Scientist: An exposed phenylalanine, flanked by leucines and lysines, marks this site on a DUF3368 domain-containing protein. The design facing it is an 82-residue minibinder.

The target is: MNYISNSSPLIAFIKKRELNLLKELFDQIFIPEAVYDELFASNEYIEQKRNLKKAIKDGWIIVKRLKNFKIGDLNLGDGENEAINLCLEINNSVLLIDEKKGRLIAKTFNIKTLGTLGILFLSQKKGLKKKDALLKNLDKLIKQNFYLSSEVILSFLKKLGSSS

The starting binder is: MTPTEIATEFAEDLFEAGGESDEFDRIVREVMRDGSPELKQAFRDFLEQFADDVKNIIELEGEDELSSNMYARLQELKAIAA

Computed backbone of the complex, before any changes:
Amino acid sequence: MNYISNSSPLIAFIKKRELNLLKELFDQIFIPEAVYDELFASNEYIEQKRNLKKAIKDGWIIVKRLKNFKIGDLNLGDGENEAINLCLEINNSVLLIDEKKGRLIAKTFNIKTLGTLGILFLSQKKGLKKKDALLKNLDKLIKQNFYLSSEVILSFLKKLGSSS
Amino acid sequence: MTPTEIATEFAEDLFEAGGESDEFDRIVREVMRDGSPELKQAFRDFLEQFADDVKNIIELEGEDELSSNMYARLQELKAIAA
Repeated sequence: MNYISNSSPLIAFIKKRELNLLKELFDQIFIPEAVYDELFASNEYIEQKRNLKKAIKDGWIIVKRLKNFKIGDLNLGDGENEAINLCLEINNSVLLIDEKKGRLIAKTFNIKTLGTLGILFLSQKKGLKKKDALLKNLDKLIKQNFYLSSEVILSFLKKLGSSS
Repeated sequence: MTPTEIATEFAEDLFEAGGESDEFDRIVREVMRDGSPELKQAFRDFLEQFADDVKNIIELEGEDELSSNMYARLQELKAIAA
């Protein structure tokens, strides 16, 4: 299986400081030049992007130049368009993408997709995601004063207490 | 936080809990009852997207109890969000 990524799943794992989880899951990832350009056009997450620069330098995130565009204007961003076209150049490919329109278009070309949520689920299925991640998400929700009712919070706390 | 960010945090808690708590059903019902149109749509979109991802994982790696249970659970939550 060859894994090609759009910008959005990479940004999600950069923000989480879990970029190395993608190496453990997929061994290597291809990104088109347009996705590389998108990732480094922003000044956001500079410290976390240090891991992205290292992943590229170490050769497990591989920047690929398209040889030609098989499919022209898809009415998508440049990164999405190049990522879909790269999937068509590389046999047995899976596209890592969160954007709804890009996922729908990929499906019309029989390209399987995984988003950030699917990648997290796959990591749990493979035993690479620790229970500490559950506590981390709950702490984040509590700190941000979300709409969640006190019953939901109490349910999570009771579950954690029962498992101790 | 944006509606999409709220929906994403819910989805992360859902997968880590294995979908086992009735509280997820109640949260989806509360969102569909009281949420903004944008929040409702964000929840519908994430349920559809996550279900599609689990289906693709089943097709790529084969079915097991974890993936079968999560897929069934996501279909139940999608029905609430319809």

Colleague: That is target Phe121, surrounded by binder Phe15, Phe50, Val54, Leu66, Ser67 and Met70. All structures and binding outcomes here are computed, not measured. Each mutation is made in the best binder so far, the parent.

Scientist: Binder Arg26, in helix 2, grazes target Val152. Would R26G strengthen binding?

Colleague: No, predicted binding stays about the same, so the parent stands. Glycine also grazes Val152, and binder Glu12 loses a hydrogen bond to target Asn137. The arginine apparently adds little.

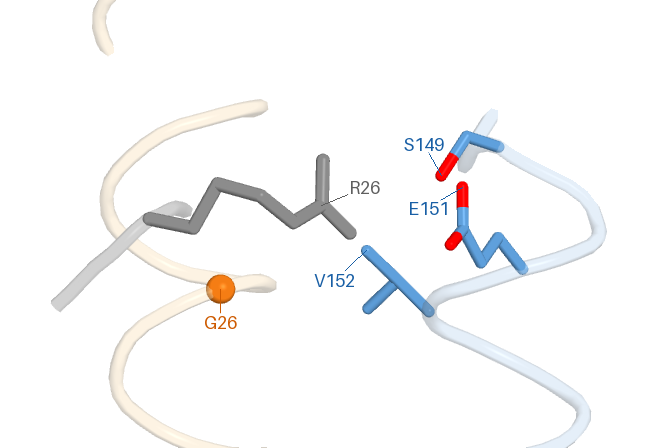
R26G, with the old side chain gray, the new residue orange and target Ser149, Glu151 and Val152 blue. Throughout, dashed lines are the polar contacts of just the one model drawn; a bond that most other predictions lack is treated as absent in the text.

Scientist: Binder Asp13, in helix 1, brushes target Asn137 and Leu138. Where does D13N land relative to the parent?

Colleague: On par in the predictions, and it is not kept. Asparagine brushes target Leu138 and Leu141. Binder Glu9 and Glu12 lose polar links to target Lys140 and Asn137, which suggests those are dispensable.

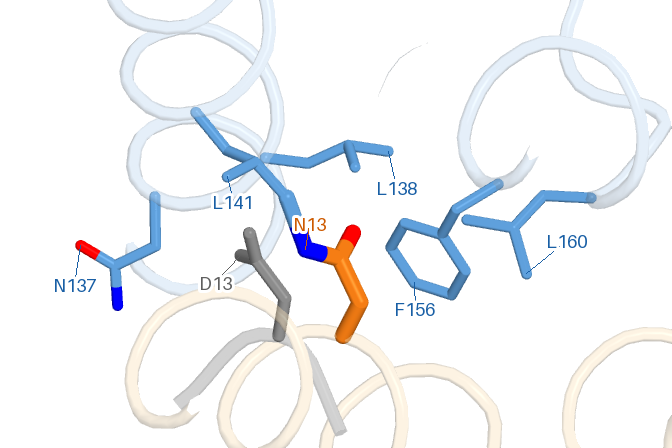
D13N near target Asn137, Leu138 and Leu141.

Scientist: Binder Glu59, in helix 3, forms a salt bridge with target Lys112. Does E59K leave binding intact?

Colleague: Yes, modelled binding is essentially untouched, and the parent stays. The new lysine lies against Lys112 despite their like charges. Water may screen this pair enough that charge matters little.

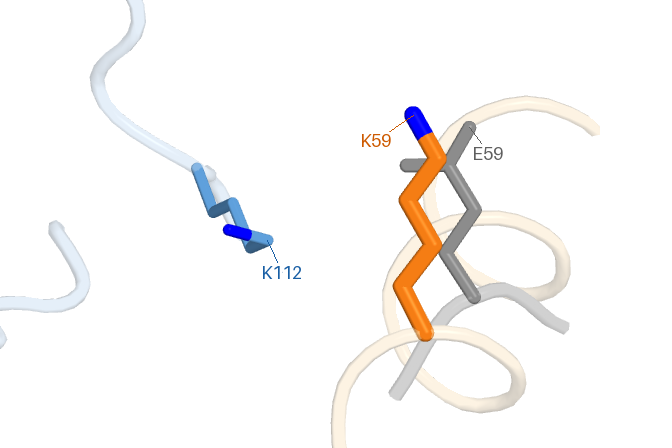
E59K beside target Lys112.

Scientist: Binder Gln49, in helix 3, hydrogen-bonds to the backbone of target Asp98 and rests against target Arg103. Would you call Q49M stronger or weaker?

Colleague: Stronger, by prediction, and it becomes the parent. Methionine lies against target Lys100 and Arg103 and keeps a backbone hydrogen bond to the latter, though binder Asp52 loses its bridge to that arginine. Lysine and arginine have long hydrocarbon stems, and covering them probably repays the lost polar contacts.

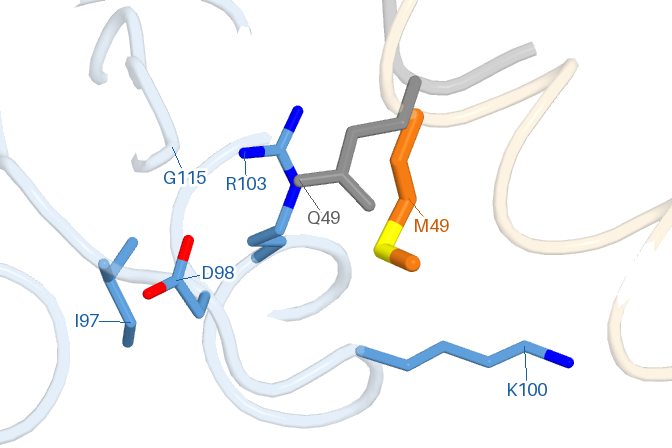
Q49M with target Asp98, Lys100 and Arg103.

Scientist: Binder Glu20 sits in a loop without lasting target contact. After E20S, how well does the mutant bind?

Colleague: Probably about as well as before, the predictions say, so glutamate stays. Serine finds no partner either. New contacts elsewhere, including binder Ile6 against target Phe146, bring no evident benefit.

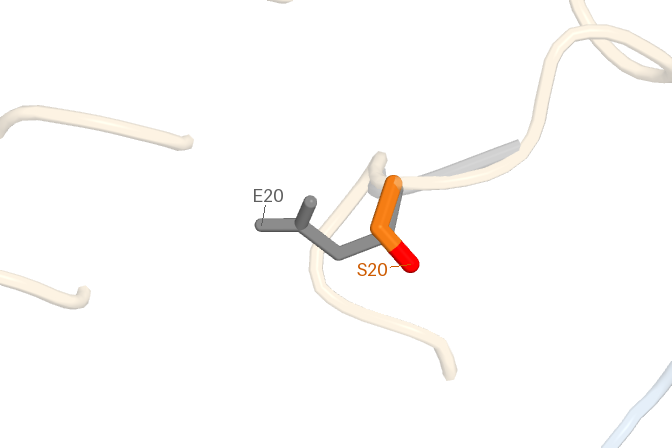
E20S, with the old binder overlaid on the new pose and no target residue close enough to draw.

Scientist: Binder Ser67, in helix 4, touches target Phe121. If the binder carried S67K, would binding get stronger?

Colleague: No, it is predicted to weaken greatly, and the mutant is dropped. Lysine still touches Phe121 but brings its positive charge close to target Lys125. The binder shifts, and its Phe15, Ile57 and Glu61 each lose a contact. Repulsion and crowding are both plausible causes.

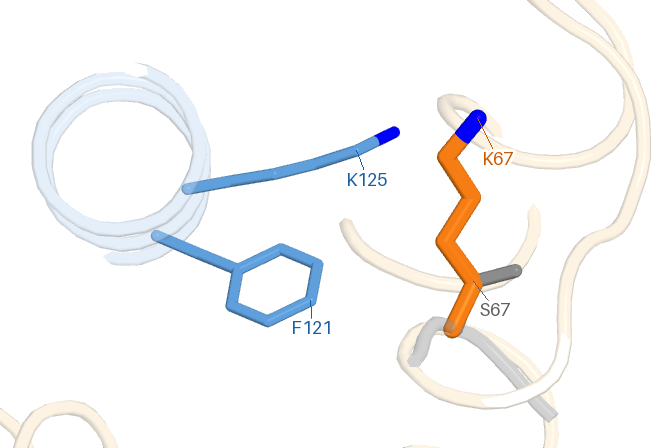
S67K with target Phe121 and Lys125, the old binder overlaid on the new pose.

Scientist: In the parent, Glu12 of helix 1 only skims target Lys16 and Leu117. Where does E12H land?

Colleague: Level in computed binding, so it is not adopted. Histidine settles against Leu117 and the pose moves, bringing binder Phe15 against target Leu134. The added packing seems to buy little.

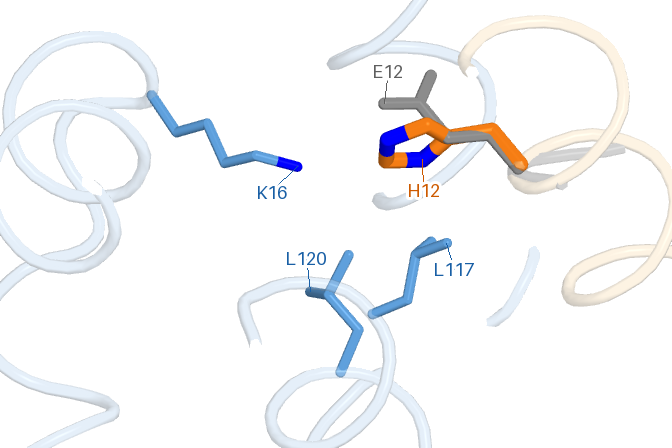
E12H with target Lys16, Leu117 and Leu120, the old binder overlaid on the new pose.

Scientist: Binder Asp53, in helix 3, forms a salt bridge with target Arg103 and hydrogen-bonds to the backbone of target Gly115 and Gly118. Does D53Q leave binding intact?

Colleague: No, it impairs predicted binding, so aspartate stays. Glutamine keeps those hydrogen bonds but loses the bridge. The pose shifts, and binder Met49 loses its packing with target Lys100 and its hydrogen bond to Arg103. A short, charged side chain probably serves backbone and arginine together as a longer, neutral one cannot.

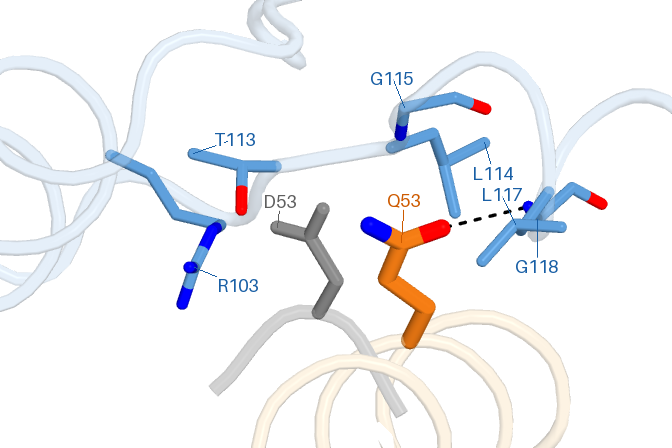
D53Q among target Arg103, Leu114, Gly115 and Gly118.

Scientist: Binder Phe15, in helix 1, lies against target Leu120, Phe121 and Gln124. Would F15I make a stronger or weaker binder?

Colleague: A stronger one in the predictions, and it joins Q49M in the parent. Isoleucine keeps those neighbours, adds target Leu117 and hydrogen-bonds through its backbone to Gln124. Binder Phe50 also reaches target Gly118. The smaller, branched side chain may let the helices sit closer.

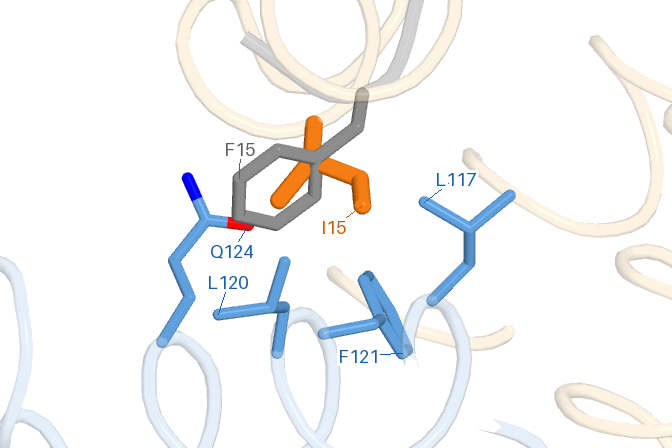
F15I against target Leu117, Leu120, Phe121 and Gln124.

Scientist: Take that same isoleucine, with its target neighbours from Leu117 to Gln124. After I15W, how well does the mutant bind?

Colleague: It is expected to bind far less well, so isoleucine remains. Tryptophan reaches target Lys129 and hydrogen-bonds to target Gln124 and the Leu120 backbone, but leaves Leu117. The binder shifts, and its Glu12, Phe46 and Phe50 lose packing. With isoleucine ahead of phenylalanine too, space here looks limited.

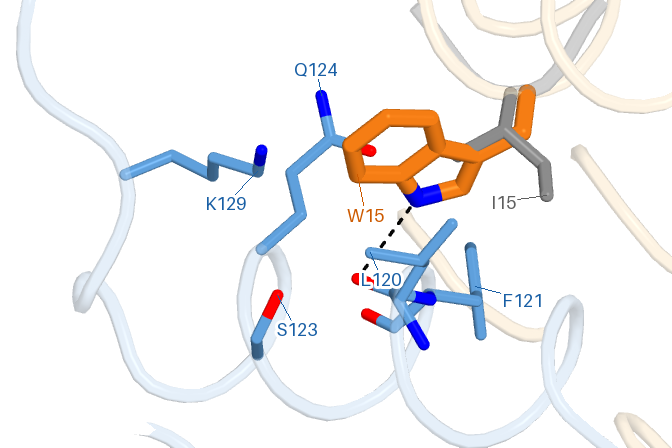
I15W with target Leu120, Phe121, Gln124 and Lys129, the old binder overlaid on the new pose.

Scientist: Binder Leu60, late in helix 3, contacts target Val94 and Lys112. Would L60Q strengthen binding?

Colleague: No, modelled binding weakens instead, and leucine is retained. Glutamine gives up both contacts and touches target Met1. A polar amide is probably a poorer cover for the valine and the lysine's stem.

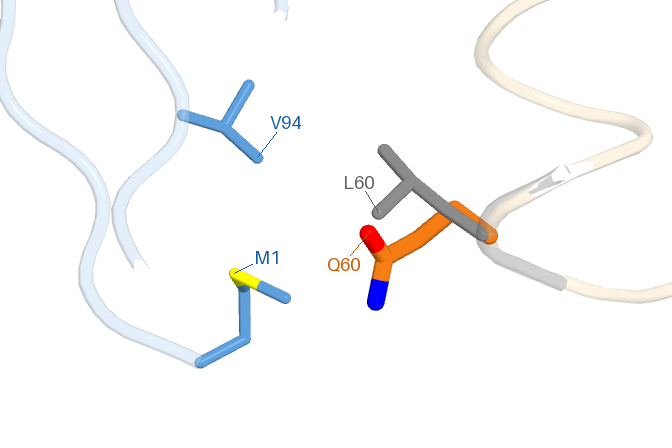
L60Q near target Met1 and Val94, the old binder overlaid on the new pose.

Scientist: Binder Phe46, in helix 3, rests on target Leu117. Where does F46V land relative to the parent?

Colleague: Above it in predicted binding, so it is carried forward with Q49M and F15I. Valine hardly reaches Leu117, so the contacts do not explain the gain.

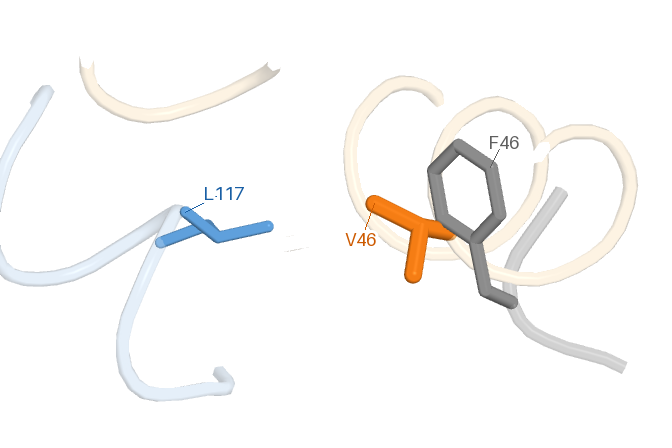
F46V beside target Leu117.

Scientist: Binder Glu61, in helix 3, touches target Leu122 and pairs with target Lys126. Does E61D leave binding intact?

Colleague: Yes, computed binding is essentially unchanged, and the parent stands. Aspartate keeps both contacts in a shifted pose and adds a bridge to target Lys125, which also bonds to the backbone of binder Gly62. Either acid seems to suit these lysines.

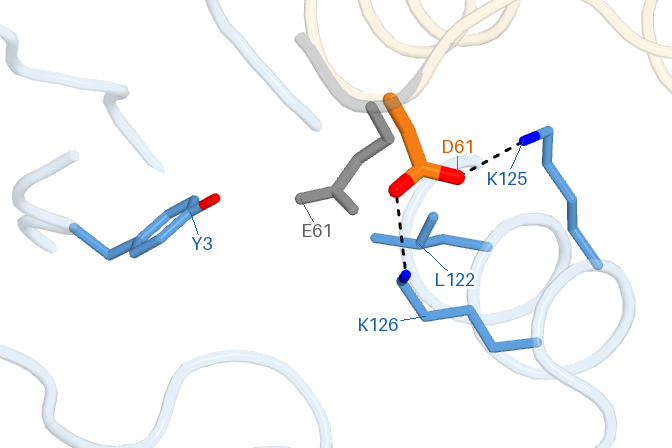
E61D with target Leu122, Lys125 and Lys126.

Scientist: Binder Glu23, in helix 2, has no regular target partner. Would you call E23H stronger or weaker?

Colleague: Neither; the prediction is comparable, and the mutation is left out. Histidine meets target Leu148, perhaps too peripheral a contact to matter.

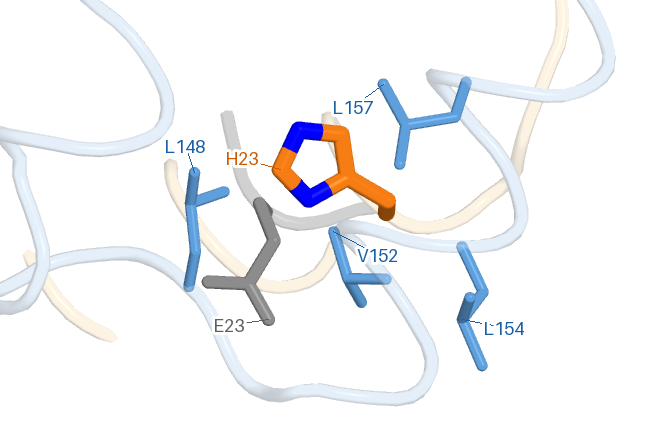
E23H near target Leu148, Val152, Leu154 and Leu157.

Scientist: Binder Asp13 makes no persistent target contact in this parent. How is binding after D13H?

Colleague: Probably much as before, by prediction, so the parent is unchanged. The pose moves, but histidine gains no hold. As with asparagine, the position seems to contribute little.

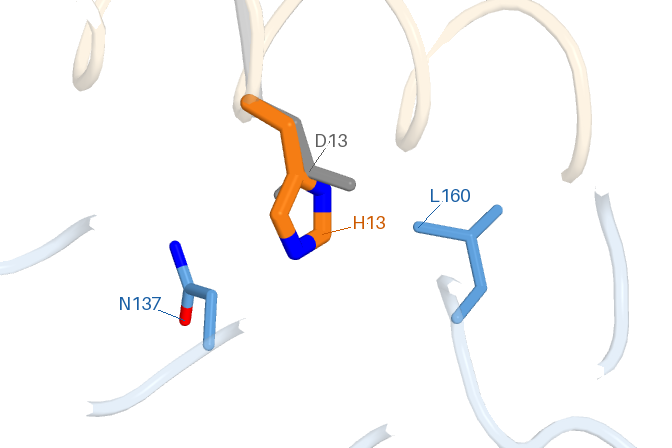
D13H near target Asn137 and Leu160, the old binder overlaid on the new pose.

Scientist: Binder Ser21, in a loop, also lacks a stable contact. Would S21Q make binding stronger?

Colleague: No, it is expected to stay about the same, and serine is kept. Glutamine remains unengaged, while the pose shifts and binder Ile57 leaves target Lys125 at no apparent cost.

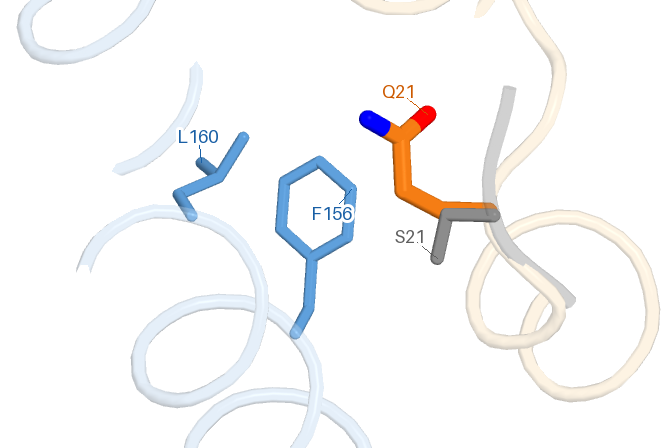
S21Q near target Phe156 and Leu160, the old binder overlaid on the new pose.

Scientist: Which design comes out best overall?

Colleague: The one carrying Q49M, F15I and F46V. Its predicted binding is far better than the starting binder's, and its interface is modelled with confidence.

Its sequence is: MTPTEIATEFAEDLIEAGGESDEFDRIVREVMRDGSPELKQAFRDVLEMFADDVKNIIELEGEDELSSNMYARLQELKAIAA

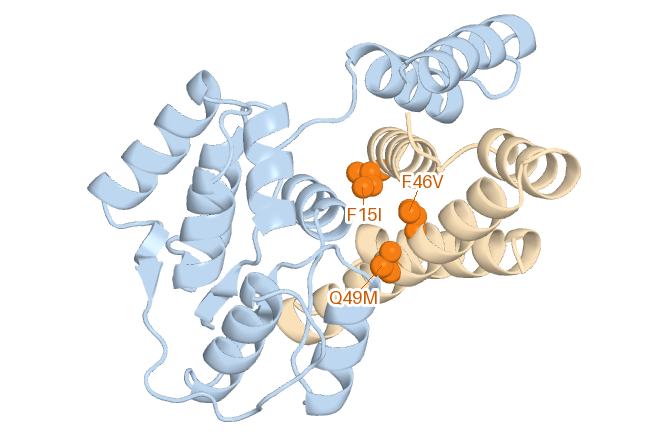
The final complex, with the target pale blue, the binder pale orange and side chains that differ from the start as orange spheres.

Scientist: So what does this target want from a binder?

Colleague: The predictions favor compact hydrophobic side chains near target Leu117 and Phe121: isoleucine at binder position 15 and valine at 46. Binder Phe50, Val54, Ile57, Leu66 and Met70 complete the nonpolar face, though no mutant tests them. Methionine at 49 and leucine at 60 do better than glutamine, probably by covering nonpolar surface, including lysine stems.

Charge appears most useful at binder Asp53, facing target Arg103. Binder position 61 accepts either acid and 59 tolerates a reversal, while the mutations at 12, 13, 20, 21, 23 and 26 change little. The predictions argue against glutamine at 53 or 60, and most strongly against a bulky tryptophan at 15 or a lysine in place of the small serine at 67, next to target Lys125.